# Substitutions in a nanobody against a Blautia luti leucine-rich repeat protein

The starting design is a nanobody modelled with all three binding loops, CDR1 to CDR3, against loops of a leucine-rich repeat protein from Blautia luti. Every structure and outcome here comes from comparing computed predictions, not from measurement.

Target sequence: MSLRTVTIGKNVTIIGTNAFYGCKKLSKVNGANNVVKIGNSSFTNCGSLSSITVSETVRIIGKQAFYNCKNFKTITIKTSALSTKTIGSNAFTGTYKKPTIKVPAKQMKTYKKLFGLKGMSSKAIYKK

Starting design: QVQLQESGGGLVQPGGSLRLSCTASESLSSFVIMGWYRQISGKERELVARIWIKYGGTDYSDSVKGRFTITRDNTKNTVYLQMNSLKRGDTAVYYCNALRLRELDLDNIWGQGTQVTVSS

The predicted pose of the binder on its target:
Amino acid sequence: MSLRTVTIGKNVTIIGTNAFYGCKKLSKVNGANNVVKIGNSSFTNCGSLSSITVSETVRIIGKQAFYNCKNFKTITIKTSALSTKTIGSNAFTGTYKKPTIKVPAKQMKTYKKLFGLKGMSSKAIYKK
Amino acid sequence: QVQLQESGGGLVQPGGSLRLSCTASESLSSFVIMGWYRQISGKERELVARIWIKYGGTDYSDSVKGRFTITRDNTKNTVYLQMNSLKRGDTAVYYCNALRLRELDLDNIWGQGTQVTVSS
């Protein structure tokens, strides 16, 4: 649980269930450009994680994936392919109270509703 | 049951070309990624080329960049691997692979493989 930085290899398409569960010192995640699935609880309780980029390739965000990431201030969403069926329950529950969420312009209204249903703070600021 | 049917393998001289085809039993829109892996005798299966179906991006192993090209034809549910400037080291069984999206899970689907032999 002492990891501060992780680099995801280019051949990795799945960040597994619980992969970084409880990694309280993890603050930086690099190299996730080819990820398709962010697994269930994969970043649960990563209290130092302040930002992440969800690449264009991502199709699935698992149940509680970012649960209790209390300092999760900035989230960049590049994928246009998310829906209520591809994000698990409580994926963003317990994140930062007023995070900035960058989303594709075409998905702005859809993602604001979607992420709220999955635990994103109602005070979140959505930008393109 | 989703099936992948490969064709186009065979024997070719060094410097020659082959085109592999992989036809899926359903629309390509069901897949996130399709691509080609190969198994050189005595080695682990390795990525050759892949295409992200929705956004169209491609990725190639370093050993084939500039020589191999992956493309697709959505109307035929088919992905192609054009293999140019073939070398003896390209001799392998080539497998089509597809990553199929289901709600909160992914199905990893493999073809049966097609032999490519580069020999004089």
């Amino acid at each position: 649980m002492s990891l501060r930085t992780v680099t995801i290899g280019k051949n990795v398409t799945i960040i597994g269930t619980n992969a970084f569960y409880g990694c309280k010192k993890l603050s930086k995640v690099n190299g996730a450009n080819n990820v398709v699935k962010i697994g269930n609880s994969s970043f649960t309780n990563c209290g130092s994680l302040s930002s992440i980029t969800v690449s264009e390739t991502v199709r699935i965000i698992g149940k509680q994936a970012f649960y209790n990431c209390k300092n999760f201030k900035t989230i960049t969403i590049k994928t246009s392919a998310l829906s209520t069926k591809t994000i698990g329950s409580n994926a963003f529950t317990g994140t930062y109270k007023k995070p900035t969420i960058k989303v594709p312009a075409k998905q702005m209204k859809t993602y604001k509703k979607l992420f709220g249903l999955k635990g994103m703070s109602s005070k979140a600021i959505y930008k393109k | 049951q989703v099936q992948l049917q490969e064709s186009g393998g065979g024997l070719v001289q060094p410097g020659g070309s082959l085109r592999l085809s992989c036809t899926a039993s359903e629309s390509l829109s069901s897949f996130v990624i399709m691509g080609w892996y190969r198994q050189i005798s005595g080695k682990e299966r390795e990525l050759v080329a892949r295409i992200w179906i929705k956004y169209g991006g491609t990725d190639y192993s370093d050993s084939v960049k500039g020589r191999f090209t992956i493309t697709r034809d959505n109307t035929k549910n088919t992905v192609y691997l054009q293999m140019n400037s073939l070398k003896r080291g390209d001799t392998a069984v080539y497998y089509c692979n597809a990553l199929r999206l289901r709600e909160l899970d992914l199905d990893n689907i493999w073809g049966q493989g097609t032999q490519v032999t580069v020999s004089s």

Numbering runs sequentially along each chain, not by an antibody scheme. The binder's CDR3 lays Leu101, Leu104 and Leu106 across a surface that includes target Ile14, Val36, Ile60 and Ile87. In CDR2, binder Trp52 rests on target Asn34 and Thr57, while CDR1 brings Val32 against target Val36 and Arg59. Each round is compared with the working design, the best so far.

## Round 1: Val32Thr and Tyr55Phe

Binder Val32 touches target Val36 and Arg59, and binder Tyr55 leans on target Thr57. Is Val32Thr with Tyr55Phe an improvement?

No, it is a predicted step backward, with no reliable binding pose. A polar threonine may suit target Val36 poorly, but the lost tyrosine hydroxyl could also matter.

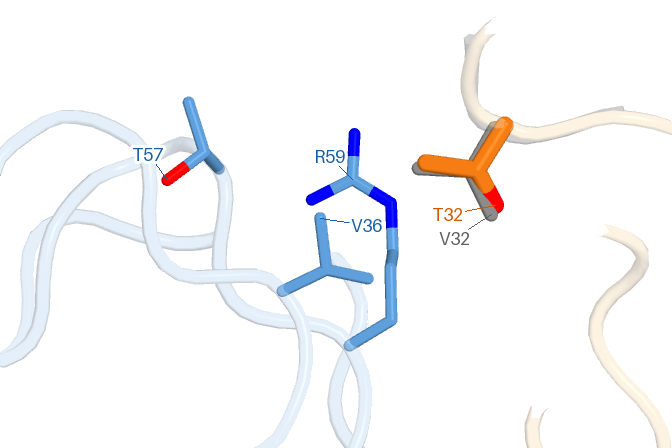
Val32Thr beside target Val36, Thr57 and Arg59, with the old side chain gray, the new one orange and target residues blue. These views use one predicted model apiece and draw its polar contacts as dashes; only those that persist from model to model count as bonds in the text.

## Round 2: Ile33Ser and Trp52Gln

Binder Ile33 grazes target Thr13 and Val36, while binder Trp52 covers target Asn34 and Thr57. Gain, loss or no change from Ile33Ser with Trp52Gln?

A predicted loss, and the nanobody's placement becomes uncertain. Removing the broad tryptophan ring is a plausible cause, though neither substitution is tested alone.

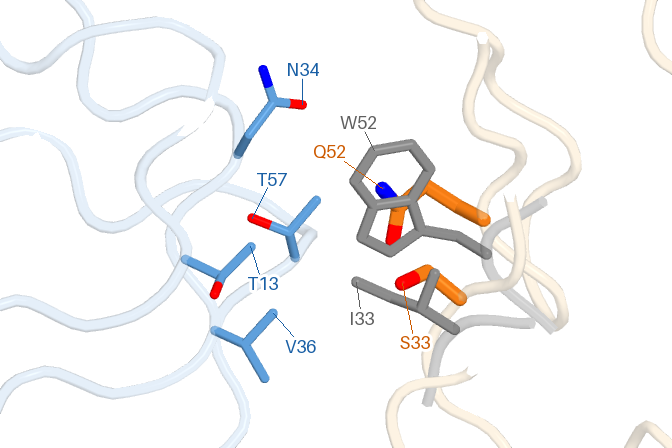
Trp52Gln and Ile33Ser with target Thr13, Asn34, Val36 and Thr57.

## Round 3: Trp52Leu and Leu104Trp

Binder Trp52 lies on target Asn34 and Thr57. Binder Leu104 nestles against target Thr86, Ile87 and Gly88, with a backbone hydrogen bond to target Lys37. What is expected from Trp52Leu with Leu104Trp?

Probably diminished binding. No clear pose emerges. Both sites may be sensitive to shape, with leucine covering too little at one and tryptophan fitting poorly at the other.

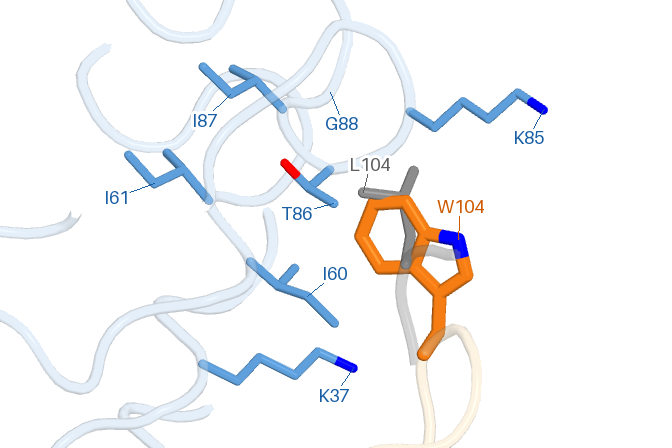
Leu104Trp among target Lys37, Ile60, Thr86, Ile87 and Gly88.

## Round 4: Tyr55Thr and Arg102Phe

Binder Tyr55 contacts target Thr57, and binder Arg102 only brushes target Ile60. Does Tyr55Thr with Arg102Phe hurt binding?

No, it is predicted to be essentially neutral, and the working design stays. Neither new residue keeps a contact. Binder Val32 leaves target Arg59, and binder Asp105 loses its salt bridge to target Lys37, suggesting that these contacts are dispensable.

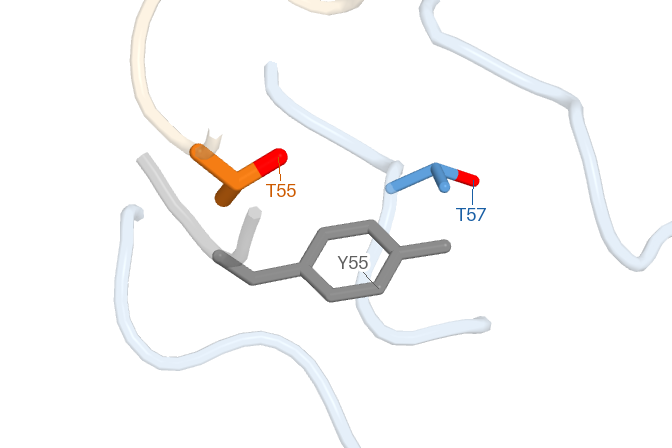
Tyr55Thr beside target Thr57.

## Round 5: Arg50Ser and Leu104Thr

Binder Arg50 hydrogen-bonds to the backbone of target Lys10, and binder Leu104 lies along target Thr86 to Gly88. Which way does binding move with Arg50Ser and Leu104Thr?

Downward, in the prediction, leaving no dependable pose. Serine is probably too short for arginine's hydrogen bond, and threonine offers less nonpolar surface than leucine. Either could be responsible.

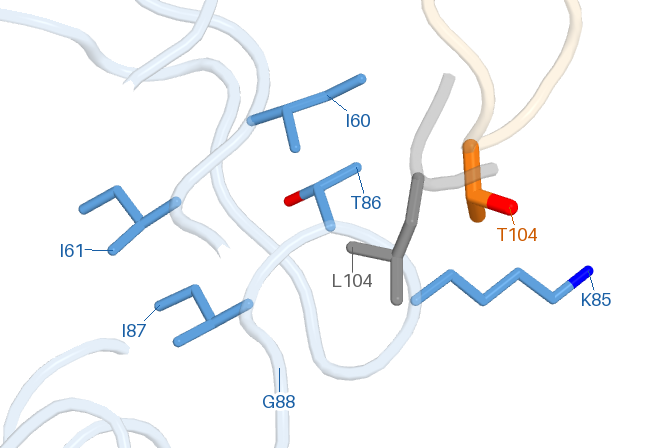
Leu104Thr with target Ile60, Thr86, Ile87 and Gly88.

## Round 6: Trp52His and Asp105Tyr

Binder Trp52 sits on target Asn34 and Thr57, and binder Asp105 pairs with target Lys37. Does Trp52His with Asp105Tyr improve on the working design?

No, predicted binding falls back, and the pose is uncertain. Since the salt bridge disappears harmlessly in round 4, the smaller ring at 52 or the added bulk at 105 seems the likelier cause.

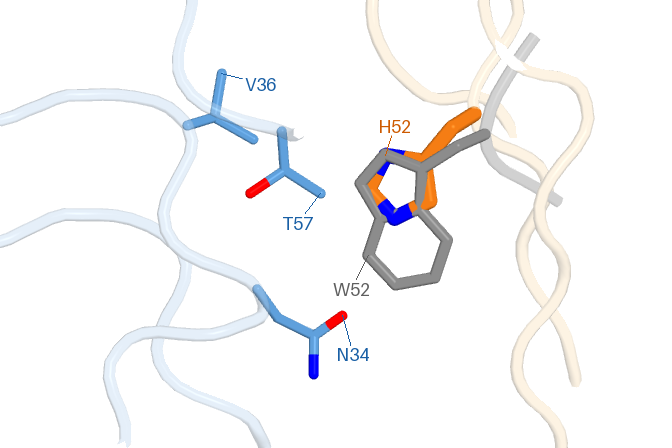
Trp52His with target Asn34, Val36 and Thr57.

## Round 7: Leu101Val

Binder Leu101 presses against target Arg59 and Ile60. Does Leu101Val bring a gain, a loss or no change?

A predicted gain, and it is carried forward. Valine keeps both partners, although binder Asp105 loses its salt bridge. The contacts alone do not explain the gain; perhaps the shorter side chain lets CDR3 settle more snugly.

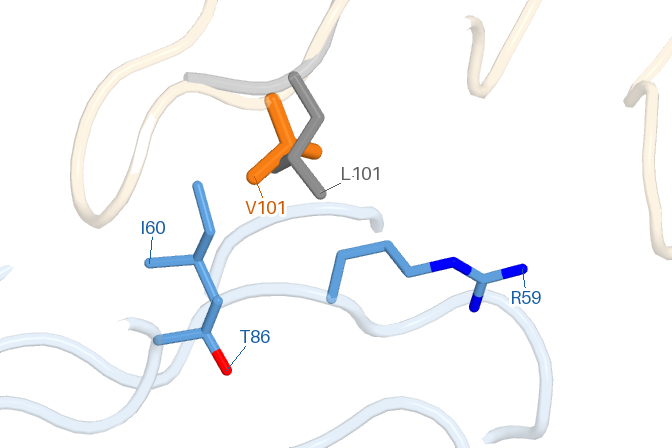
Leu101Val with target Arg59, Ile60 and Thr86.

## Round 8: Trp52Leu and Leu104Val

Binder Trp52 still covers target Asn34 and Thr57, while binder Leu104 now also reaches target Ile60 and Lys63. What is the expected outcome of Trp52Leu with Leu104Val?

Probably much weaker binding, with no convincing pose. Both replacements are hydrophobic but smaller, so nonpolar character alone appears insufficient at one or both sites.

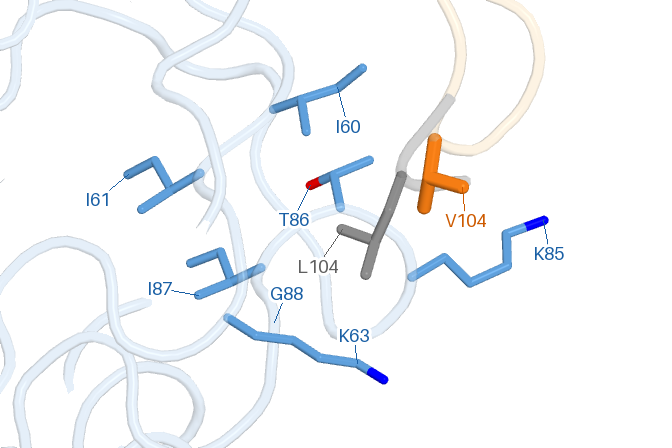
Leu104Val among target Ile60, Lys63, Thr86, Ile87 and Gly88.

## Round 9: Val101Gln and Asp105Trp

Binder Val101 rests on target Arg59 and Ile60, and binder Asp105 just skims that isoleucine. Would Val101Gln with Asp105Trp harm binding?

Yes, predicted binding suffers badly, and the nanobody cannot be placed reliably. A longer, polar glutamine may disrupt the fit against target Ile60, or tryptophan may crowd the loop.

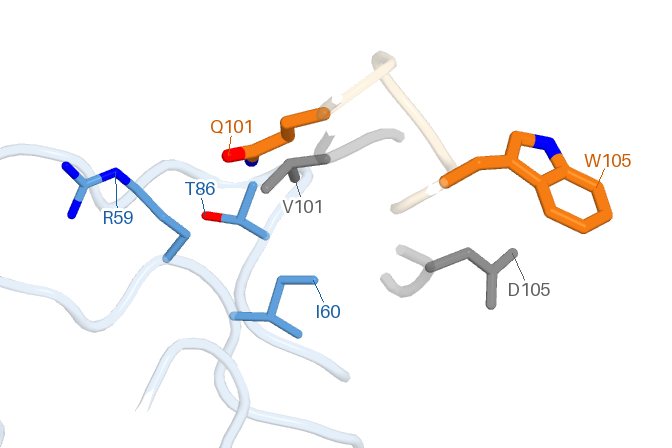
Val101Gln and Asp105Trp laid onto the earlier design's pose, with target Arg59, Ile60 and Thr86.

## Round 10: Met34Val and Gly57Lys

Neither Met34 nor Gly57 of the binder holds a lasting target contact. In which direction do Met34Val and Gly57Lys take binding?

Upward, by prediction, and both join the working design. Binder Lys57 hydrogen-bonds to target Asn34, while binder Val34 stays out of contact. Lysine's long reach to a polar partner may explain the gain, though valine could help from within the fold.

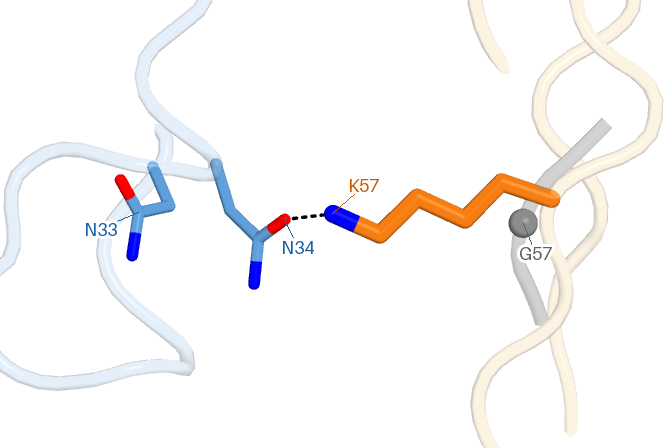
Gly57Lys with target Asn33 and Asn34.

## Round 11: Tyr55Ser and Arg100Lys

Binder Tyr55 now lies against target Glu56 and hydrogen-bonds to its backbone, while binder Arg100 has no regular target partner. Is Tyr55Ser with Arg100Lys an improvement?

Yes, a predicted improvement, and both are kept. Neither new residue consistently touches the target, so the contacts leave this result unexplained.

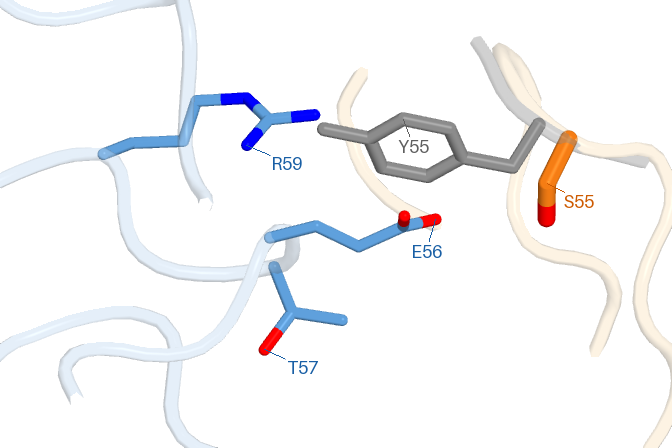
Tyr55Ser with target Glu56, Thr57 and Arg59.

## Round 12: Leu99Met and Leu104Asp

Binder Leu99 touches target Val36. Binder Leu104 engages target Lys37, Ile60, Lys63 and Thr86 to Gly88. Gain, loss or no change from Leu99Met with Leu104Asp?

A computed loss. Methionine keeps the contact with target Val36, but aspartate only grazes target Lys37, Ile60 and Lys85, and the backbone hydrogen bond is gone. A short, charged side chain probably cannot replace leucine's packing, even though binder Asp105 regains its salt bridge.

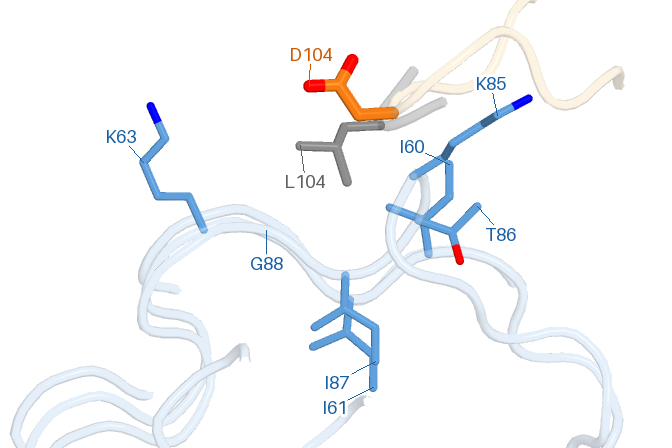
Leu104Asp among target Ile60, Lys63, Lys85, Thr86, Ile87 and Gly88.

## Round 13: Lys57His and Leu106Asp

Binder Lys57 hydrogen-bonds to target Asn34, and binder Leu106 tucks against target Ile14, Val36, Lys37 and Ile60. What should we expect from Lys57His with Leu106Asp?

Probably greatly diminished binding, without a trustworthy pose. Burying a charge among those nonpolar residues is likely costly, and histidine may also forfeit lysine's hydrogen bond.

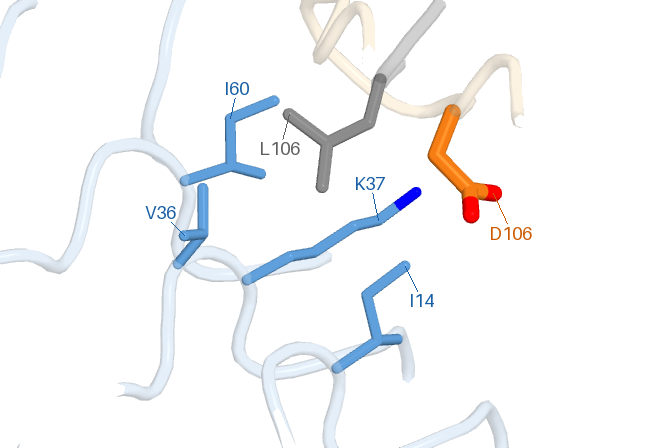
Leu106Asp with target Ile14, Val36, Lys37 and Ile60.

## Round 14: Ile33Val and Glu103Gly

Binder Ile33 lightly touches target Thr13 and Val36, and binder Glu103 leans on target Lys85. Does binding suffer from Ile33Val with Glu103Gly?

No, the pair is predicted to help, and both are adopted. Binder Val33 has no persistent contact, and binder Gly103 brushes target Ile60, Lys85 and Thr86. Binder Leu99 shifts from target Val36 to Thr13. Glycine may ease the turn of CDR3, but the two effects cannot be separated.

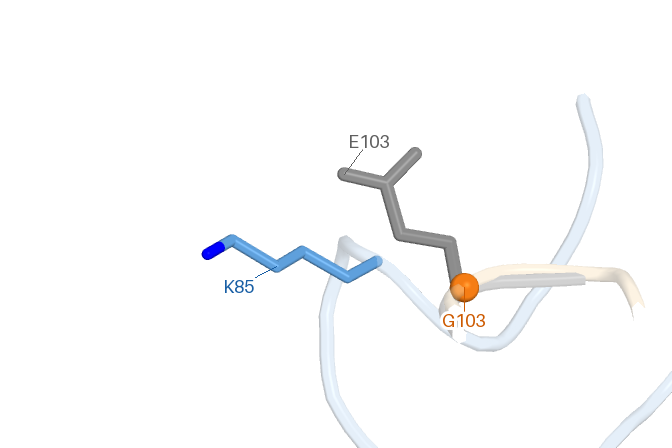
Glu103Gly beside target Lys85.

## Round 15: Lys100Arg and Val101Leu

Binder Lys100 has no stable target contact, while binder Val101 meets target Arg59 and Ile60. Which way does binding move when Lys100Arg and Val101Leu restore the starting residues?

Sharply downward, in the prediction. Arginine stays out of contact and leucine touches the same partners, so the contacts offer no explanation. Round 7 points to a preference for valine at 101, though position 100 may contribute.

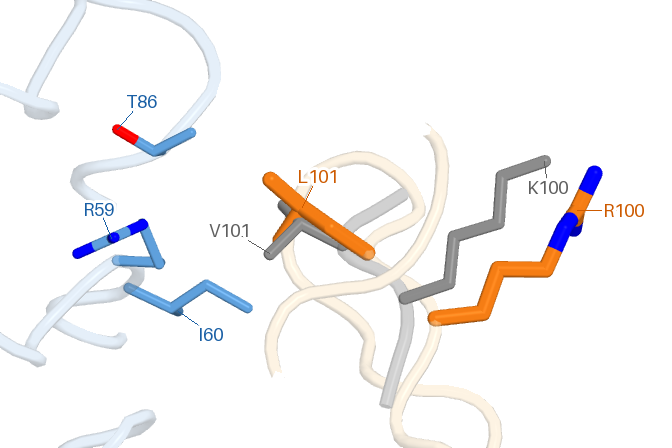
Val101Leu and Lys100Arg with target Arg59, Ile60 and Thr86.

## The final design

The best design is the one from round 14, predicted to bind far better than the start, with a confidently modelled interface. It carries Ile33Val, Met34Val, Tyr55Ser, Gly57Lys, Arg100Lys, Leu101Val and Glu103Gly.

Final sequence: QVQLQESGGGLVQPGGSLRLSCTASESLSSFVVVGWYRQISGKERELVARIWIKSGKTDYSDSVKGRFTITRDNTKNTVYLQMNSLKRGDTAVYYCNALKVRGLDLDNIWGQGTQVTVSS

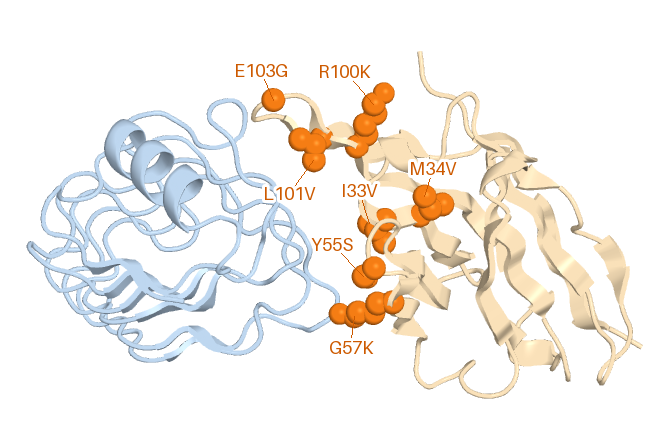
The final complex, with the target pale blue, the binder pale orange and side chains that differ from the start as orange spheres.

## What this target wants

The predictions favor well-fitted aliphatic side chains in the binder's CDR3: Val101 on target Arg59 and Ile60; Leu104 on target Lys63 and Thr86 to Gly88, with its backbone bond to target Lys37; and Leu106 on target Ile14, Val36, Lys37 and Ile60. Only the valine's benefit is shown in isolation.

Alongside these, the favored binder keeps the broad Trp52 over target Asn34, Val36 and Thr57, and the small Val32 against target Val36 and Arg59. Long, basic binder side chains supply hydrogen bonds: Arg50 to the backbone of target Lys10, Lys54 to target Ser80, and Lys57 to target Asn34. Binder positions 55 and 103 can be small, and the salt bridge from Asp105 appears optional.

On the evidence of paired substitutions, the predictions argue against shrinking binder Trp52, resizing Leu104, placing bulky aromatics at 105, or putting polar or charged side chains at 101, 104 or 106.